# An antibody Fv against the loops of a PAS domain-containing protein

The site on this PAS domain-containing protein is mostly loop, with exposed backbone and charged side chains lying among nonpolar ones. An antibody has to cover the nonpolar surface without leaving polar groups cut off from both water and hydrogen-bond partners.

Target: MEKAEVIKAFHLMWDNYPESAMLIDKKRNIIAANKVAPSTGRIEGNKCALVEPLEQHKGCRAEEAWKNGEASYRKKVGKLGDVVSFWIPVDGYPDYLVHFSVGSIQKYEYNV

Starting Fv: VH: QVQLQQSGPDVVRPGVSVKISCKGSGYTFTDVYIHWVKQSHAKSLEWIGVIKPGDGITKYNQKFKGKAAITVDKSSSTAYLELARLTSEDSAIYYCASNKNMTLMNYWGQGTSVTVSS VL: DIVLTQSPATLSVTPGDSVSLSCRASQTIYEALHWYQQKSHESPRLLIKYAKTLESGIPSRFSGSGSGTDFTLSINSVETEDFGMYFCQQVYKVPLTFGAGTKLELK

Co-folded model of the target and the binder:
Amino acid sequence: MEKAEVIKAFHLMWDNYPESAMLIDKKRNIIAANKVAPSTGRIEGNKCALVEPLEQHKGCRAEEAWKNGEASYRKKVGKLGDVVSFWIPVDGYPDYLVHFSVGSIQKYEYNV
Amino acid sequence: QVQLQQSGPDVVRPGVSVKISCKGSGYTFTDVYIHWVKQSHAKSLEWIGVIKPGDGITKYNQKFKGKAAITVDKSSSTAYLELARLTSEDSAIYYCASNKNMTLMNYWGQGTSVTVSS
Amino acid sequence: DIVLTQSPATLSVTPGDSVSLSCRASQTIYEALHWYQQKSHESPRLLIKYAKTLESGIPSRFSGSGSGTDFTLSINSVETEDFGMYFCQQVYKVPLTFGAGTKLELK
Repeated sequence: MEKAEVIKAFHLMWDNYPESAMLIDKKRNIIAANKVAPSTGRIEGNKCALVEPLEQHKGCRAEEAWKNGEASYRKKVGKLGDVVSFWIPVDGYPDYLVHFSVGSIQKYEYNV
Repeated sequence: QVQLQQSGPDVVRPGVSVKISCKGSGYTFTDVYIHWVKQSHAKSLEWIGVIKPGDGITKYNQKFKGKAAITVDKSSSTAYLELARLTSEDSAIYYCASNKNMTLMNYWGQGTSVTVSS
Repeated sequence: DIVLTQSPATLSVTPGDSVSLSCRASQTIYEALHWYQQKSHESPRLLIKYAKTLESGIPSRFSGSGSGTDFTLSINSVETEDFGMYFCQQVYKVPLTFGAGTKLELK
């Protein structure tokens, strides 16, 4: 079915991403999570609200992406410096978003 | 020093409910997740559910929906497990466990024995 | 639900033996598996997190390996305080589930 197809594609593309990535539905359920995500508490079958910080703008960023059919993002200061989080609509599957961050669980350095 | 202190043993009749407490100390109560785990035998551990005390959000094992209710009292740093409509199958040791990460349980209470006497 | 199958159910050993305990998952859980020890009349104690990482304060004779569906807890040179139950737990998918345990006992 459509859901299974999206889940398969998510794992194909995101399993080796070095931070947490999740596929979420309109009810904010985590319907798939990449290899790294469990180490941050983000596992399949949970709701995002259980495992995400309680902030007044969190739901708005996901709602914004669904409303506009376009990626949304949020930048904040985290433990390791700046963190950018993204909510990206899945093309052709409007009930789903991919949610991930850059800089949340590791610091990226220039290579020599 | 992190400690989880649970309430003492209960012997109850079928059909009543019981409420088990788990008081935490040595950490910030709103920074952790509190899990409840049932052990019917030395070999049988079952995850009941989890609560995030800071915002009160819960997730239950579907098997325990309608049986178990997890709540917190932030002012006393105490989590509660209420078990409804007890039967002999509910006789077990119940543990609370915690960590800042929802997927880890490295601090455990001492366990609370519940015996449902027919 | 993800089923974890532990083997053997009981392992009888002499102190100084090296042993391996098996945990097999009904589907891939990548490395989202923990190991616990439970001694008689005690609460479970976290030993190994995320398949391979030793928890702080756990002796280095304990180690974990595996990924996907097959996982191993190894104890190099068993000591008398090691006897008890050992459980694996998956943390890949709700509901979190445990294996039925392996009893490590004195021969």

All structures and outcomes here are computed predictions, not laboratory measurements. Numbering is sequential along each chain. Antibody residues are marked VH or VL, and unmarked residues belong to the target. The starting Fv is the first lead, and changes carry forward only when a variant replaces it.

## CDR-H2 and the VL loops

Trial 1 combines VH Ile34→Val, VH Ile57→Leu and VH Asn106→Ser, and ranks about level with the start. In CDR-H2, leucine rests against Ala49 and Leu50 just as its isomer does. The other two positions make no lasting target contact before or after.

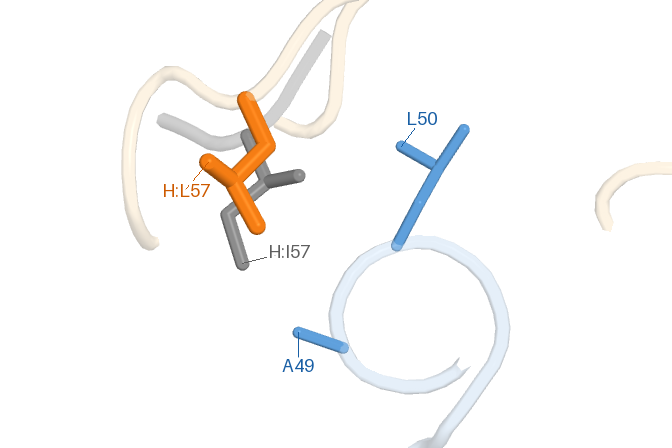
VH Ile57→Leu beside Ala49 and Leu50, with the old side chain gray, the new one orange and target residues blue. Each close-up shows one of several predicted models, with close polar atoms joined by dashes; the discussion ignores those that don't recur across predictions.

Trial 2, with VL Ala32→Trp, VL Val91→Met and VL Lys93→Tyr, ranks worse. Tryptophan extends alanine's Pro38 contact to Val36 and Ser39 and hydrogen-bonds to the Lys35 backbone, while methionine settles against Pro38. However, tyrosine gives up the salt bridge to Glu44, and CDR-H3 loses contacts with Pro38, Gly41 and Ile43. Added VL bulk may displace that loop.

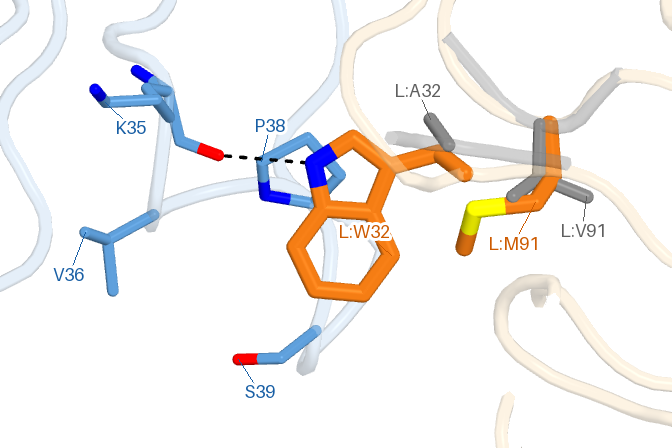
VL Ala32→Trp and VL Val91→Met with Lys35, Val36, Pro38 and Ser39.

Trial 3 makes VL Tyr92→Phe alone, which is predicted to be tolerated without gain. Either CDR-L3 ring only grazes Ala33, Pro38, Ile43 and Glu44, so the hydroxyl appears to matter little in this setting.

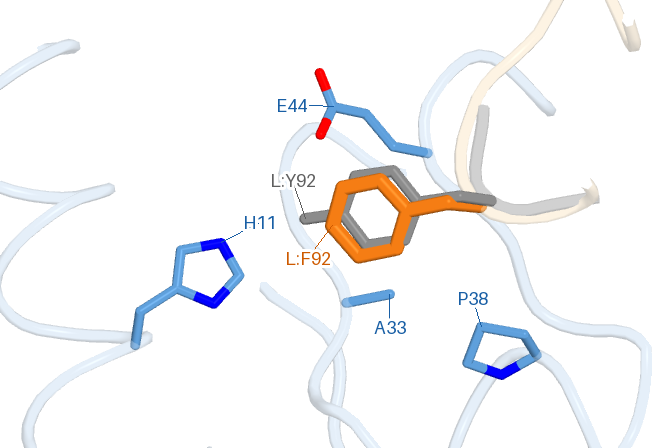
VL Tyr92→Phe near His11, Ala33, Pro38 and Glu44.

In trial 4, VH Tyr33→Trp, VH Ile57→Trp and VL Ala32→Phe together rank far lower. No reliable complex is predicted. The original residues meet Leu50, Ala49 and Pro38, with VH Tyr33 of CDR-H1 also hydrogen-bonding to the Leu50 backbone. Enlarging all three may overcrowd the interface.

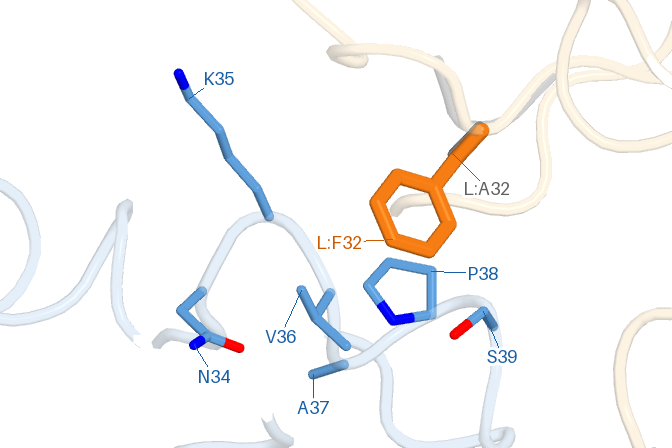
VL Ala32→Phe laid onto the earlier design's pose, beside Asn34 through Ser39.

Trial 5, VH Ile57→Pro, is predicted to be severely damaging. Isoleucine lies against Ala49 and Leu50, whereas the variant cannot be placed with confidence. Proline restricts the backbone and lacks an amide hydrogen, so it may distort CDR-H2.

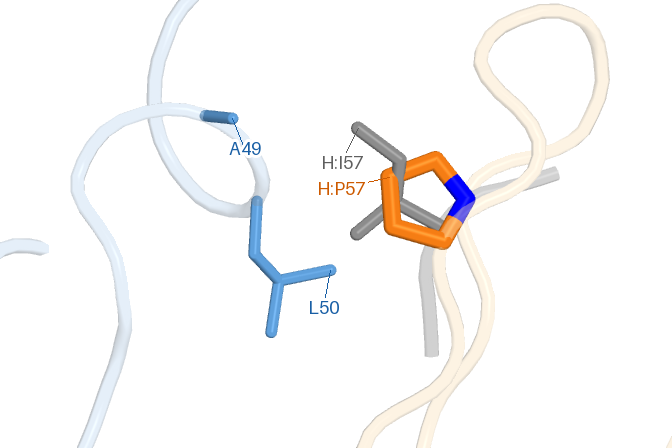
VH Ile57→Pro next to Ala49 and Leu50.

Trial 6 brings VH Ile57→Val, VL Tyr50→His and VL Val94→Met, and ranks lower. Valine keeps Ala49 and Leu50, histidine in CDR-L2 keeps Ser39, and methionine adds Asn46. Meanwhile, VH Met102 shifts from Ile43 to Gly41. These modest differences do not clearly explain the decline.

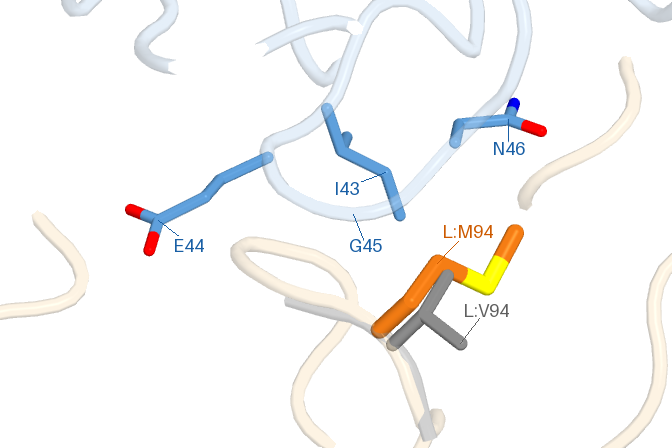
VL Val94→Met alongside Ile43 through Asn46.

## CDR-H3 and its VL neighbours

Trial 7 joins VH Asn101→Ile, VH Met102→Phe and VL Tyr30→Leu; it ranks better and becomes the current lead. Where methionine meets only Ile43, phenylalanine spans Gly41, Ile43, Asn46, Leu50 and Val51. Isoleucine exchanges asparagine's hydrogen bonds to the Ser39 and Gly41 backbone for contact with Thr40. Leucine in CDR-L1 stays against Asp15 and Lys35 without tyrosine's hydrogen bond. VH Thr103 gains packing against Pro38 and Ile43, while VL Lys93 loses its salt bridge. Broader nonpolar burial plausibly outweighs the polar losses, though no single change can be credited.

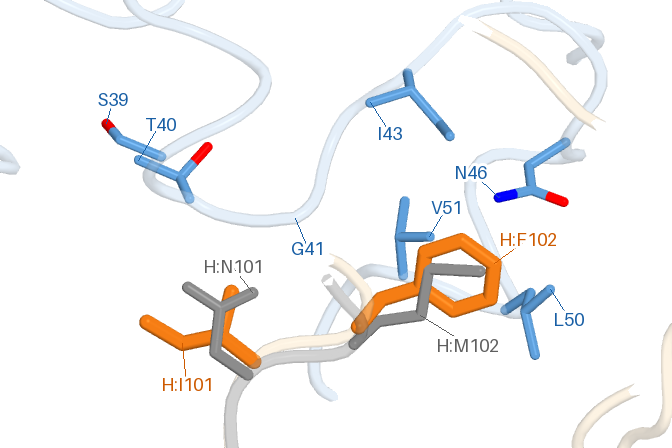
VH Met102→Phe and VH Asn101→Ile among Thr40, Gly41, Ile43, Leu50 and Val51.

With VL Leu30→Phe, VL Tyr92→His and VL Val94→Glu, trial 8 ranks below the current lead. Phenylalanine keeps leucine's partners, but histidine loses the hydrogen bond that VL Tyr92 now makes to His11. Glutamate gains one to Asn46, yet puts a negative charge near Glu44, which may be costly. CDR-H3 also loses some contact with Thr40 and Ile43.

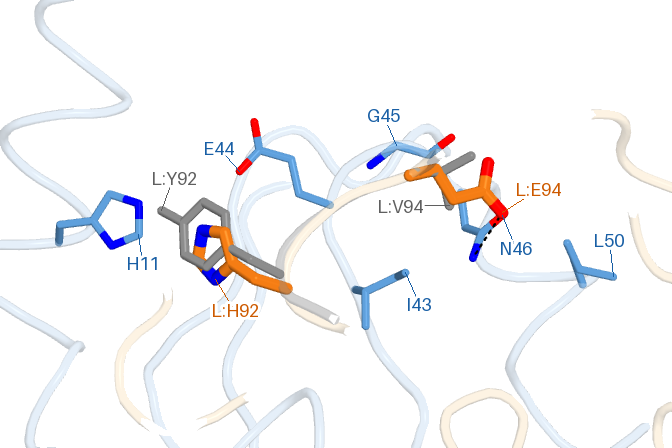
VL Val94→Glu and VL Tyr92→His with His11, Ile43, Glu44 and Asn46.

Trial 9 makes VH Thr103→Ile, VL Val91→Leu and VL Tyr92→Leu, and ranks far worse. Its binding geometry is uncertain. The changes remove the hydroxyls of VH Thr103 and VL Tyr92, residues that hydrogen-bond to the Pro38 backbone and His11 respectively, and add bulk near Pro38. Either effect could contribute.

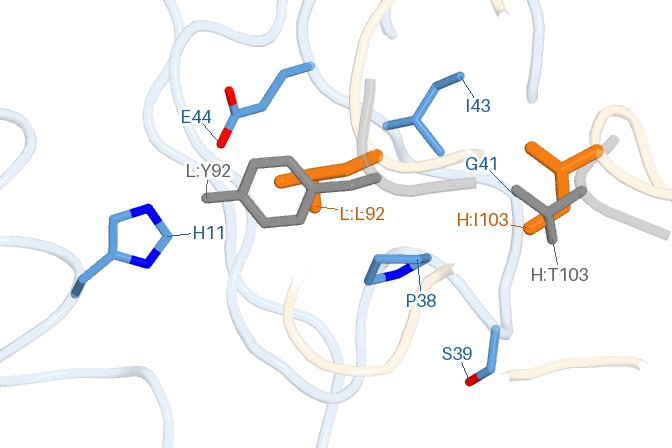
VH Thr103→Ile and VL Tyr92→Leu near His11, Pro38, Gly41 and Ile43.

Trial 10, VH Ile101→Trp alone, ranks far lower. The large ring reaches only Thr40, as isoleucine does. The VL Lys93 salt bridge returns, but VH Lys100 comes close to Lys79, suggesting that accommodating tryptophan brings like charges together.

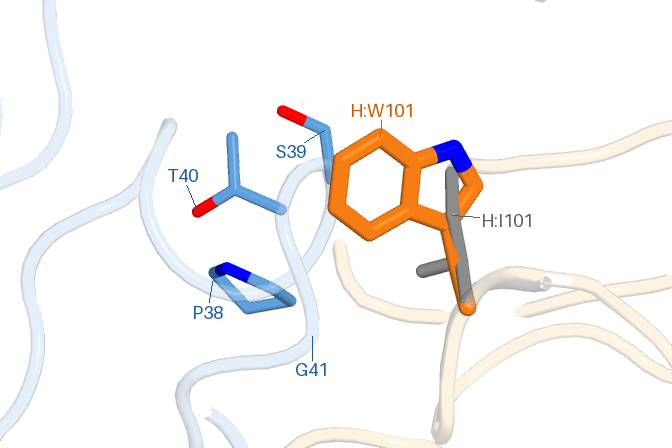
VH Ile101→Trp beside Pro38 through Gly41.

In trial 11, the combination of VH Phe102→Met, VL Tyr50→Leu and VL Lys93→Gly is predicted to be highly damaging. No dependable arrangement emerges. It removes the ring spanning Ile43 and Leu50, the tyrosine that hydrogen-bonds to the Pro38 backbone, and the side chain lying along Glu44. Their separate costs are unknown.

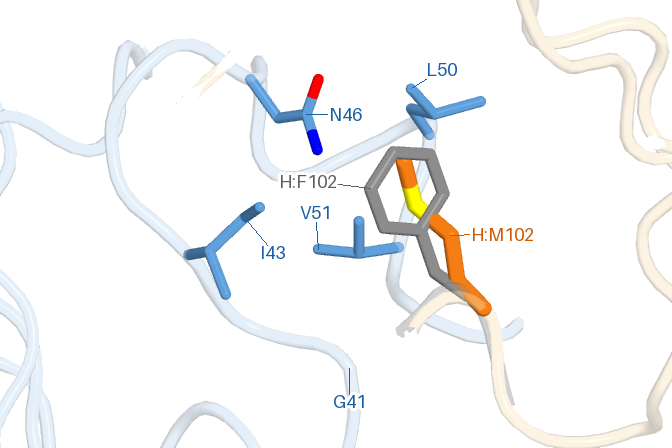
VH Phe102→Met laid onto the earlier design's pose, with Gly41, Ile43, Asn46, Leu50 and Val51.

## CDR-L3 and the patch around Leu50

Trial 12 applies VL Tyr92→Phe to the current lead, ranks higher and is carried forward. The His11 hydrogen bond disappears, leaving a ring that only brushes His11, Ile43 and Glu44, so the contacts do not explain the gain. The same change is neutral in trial 3, which suggests that its value depends on the surrounding residues.

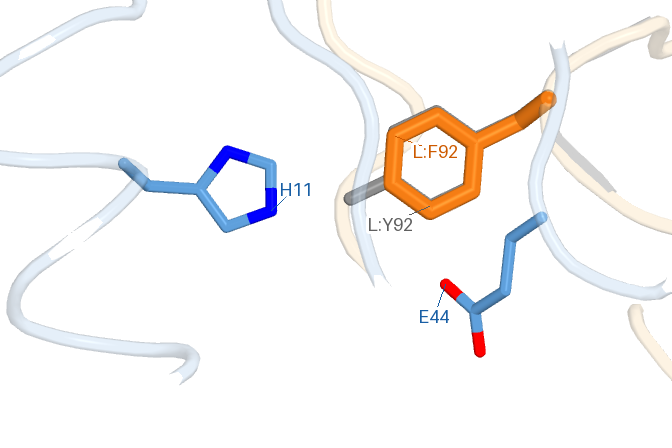
VL Tyr92→Phe with His11 and Glu44.

Trial 13 makes VL Phe92→Leu and ranks far worse. This is despite a new backbone hydrogen bond to Glu44 and a restored salt bridge from VL Lys93. The flat ring may support the shape of CDR-L3 in a way that its faint target contacts do not reveal.

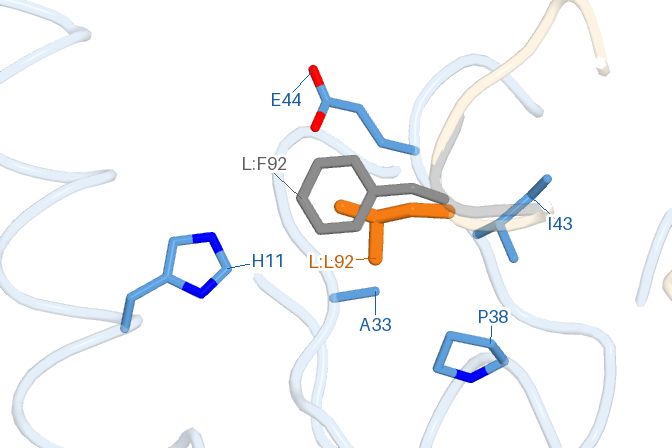
VL Phe92→Leu among His11, Ala33, Pro38, Ile43 and Glu44.

Trial 14, VH Ile57→Leu alone, leaves the ranking essentially unchanged and is not kept. Both isomers cover Ala49 and Leu50, and this patch seems to accept either branching pattern.

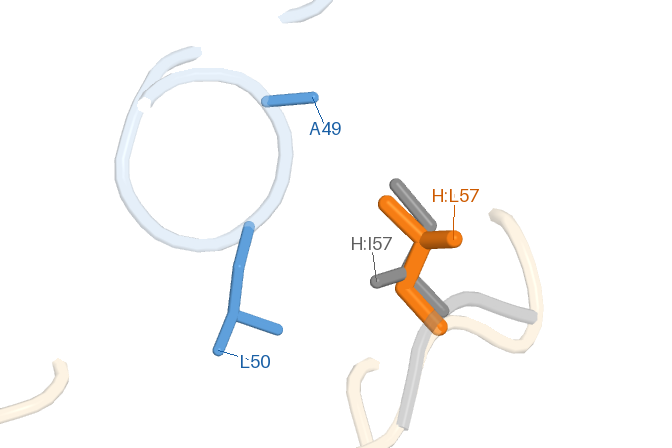
VH Ile57→Leu next to Ala49 and Leu50.

Trial 15 combines VH Lys59→Asn, VL Phe92→Tyr and VL Val94→Arg, and ranks far lower. The shorter asparagine loses lysine's hydrogen bond to the Gly45 backbone. Arginine makes its own bond there but gives up valine's Ile43 contact, and tyrosine regains the His11 bond. Reversing trial 12 probably accounts for some of the drop.

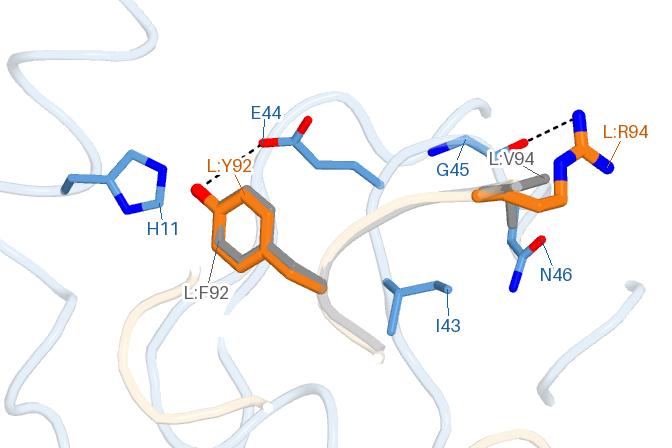
VL Val94→Arg and VL Phe92→Tyr with His11 and Ile43 through Asn46.

Trial 16 pairs VH Asp55→Phe with VL Val94→Ser; this is predicted to be advantageous and gives a new current lead. In CDR-H2, aspartate scarcely reaches Ala49, whereas phenylalanine lies across Leu50, Val51 and Pro53. Serine trades Ile43 contact for a hydrogen bond to Asn46 and keeps the backbone bond to Glu44. The VL Lys93 salt bridge returns, although VH Lys52 loses its contacts with Ala49, Leu50 and Glu52. A ring suits the nonpolar patch and a hydroxyl suits the amide, so either change or both may help.

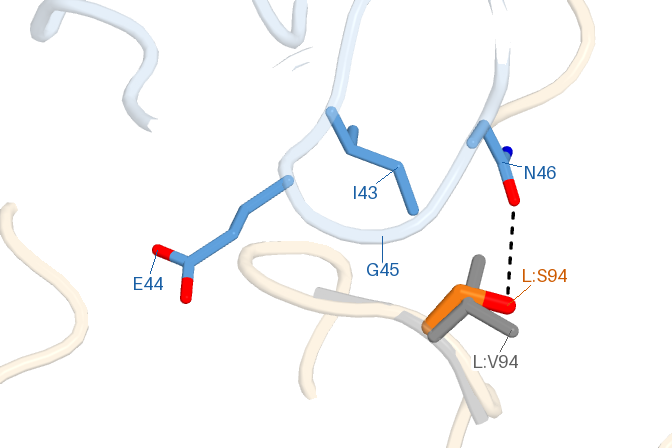
VL Val94→Ser alongside Ile43, Glu44, Gly45 and Asn46.

Trial 17, with VH Tyr33→Ala, VH Phe102→Leu and VL Phe92→Arg, ranks far worse. Alanine loses both the packing and the hydrogen bond at Leu50, while leucine keeps Leu50 but no longer reaches Ile43. Arginine's new hydrogen bond to His11 apparently cannot offset the loss of three aromatic rings.

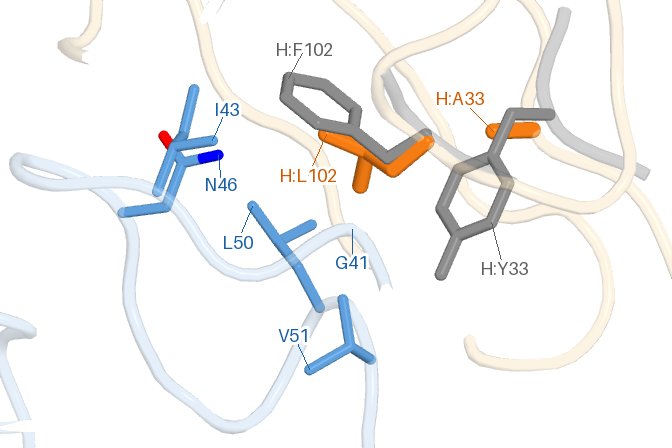
VH Phe102→Leu and VH Tyr33→Ala with Gly41, Ile43, Asn46, Leu50 and Val51.

## The whole interface

The best design overall comes from trial 16. It ranks far better than the start, and its interface is confidently predicted. It carries VH Asp55→Phe, VH Asn101→Ile, VH Met102→Phe, VL Tyr30→Leu, VL Tyr92→Phe and VL Val94→Ser.

Final Fv: VH: QVQLQQSGPDVVRPGVSVKISCKGSGYTFTDVYIHWVKQSHAKSLEWIGVIKPGFGITKYNQKFKGKAAITVDKSSSTAYLELARLTSEDSAIYYCASNKIFTLMNYWGQGTSVTVSS VL: DIVLTQSPATLSVTPGDSVSLSCRASQTILEALHWYQQKSHESPRLLIKYAKTLESGIPSRFSGSGSGTDFTLSINSVETEDFGMYFCQQVFKSPLTFGAGTKLELK

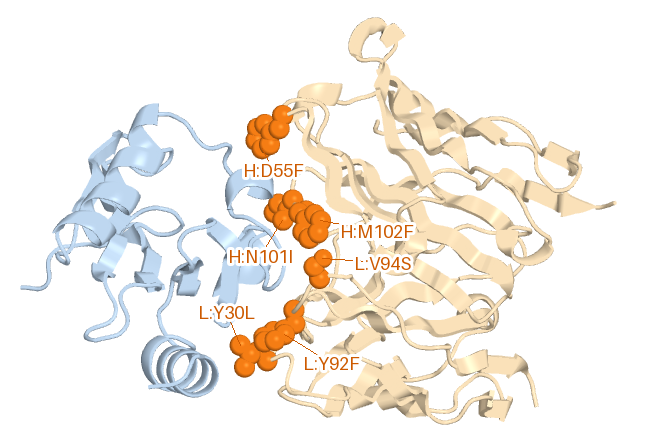
The whole final complex, with the target pale blue, the antibody pale orange and side chains that differ from the start as orange spheres.

The predictions favor aromatic cover around Leu50: VH Tyr33 bonding to its backbone, VH Phe55 extending to Val51 and Pro53, and VH Phe102 bridging to Ile43. Evidence for these rings comes from combined changes. Isoleucine or leucine suits VH position 57 beside Ala49, and VL Leu30 and the small VL Ala32 cover Lys35 and Pro38.

The favored polar contacts mostly address target backbone: VH Thr103 and VL Tyr50 at Pro38, VH Lys59 at Gly45, and the CDR-L3 main chain at Glu44. VL Lys93 and VL Ser94 add partners for Glu44 and Asn46.

Single changes favor phenylalanine at VL position 92, and warn against leucine there, proline at VH position 57 and tryptophan at VH position 101. Combined changes also caution against crowding Pro38 and placing a charge at VL position 94. An extra hydrogen bond or salt bridge is, by itself, a poor guide to predicted binding at this site.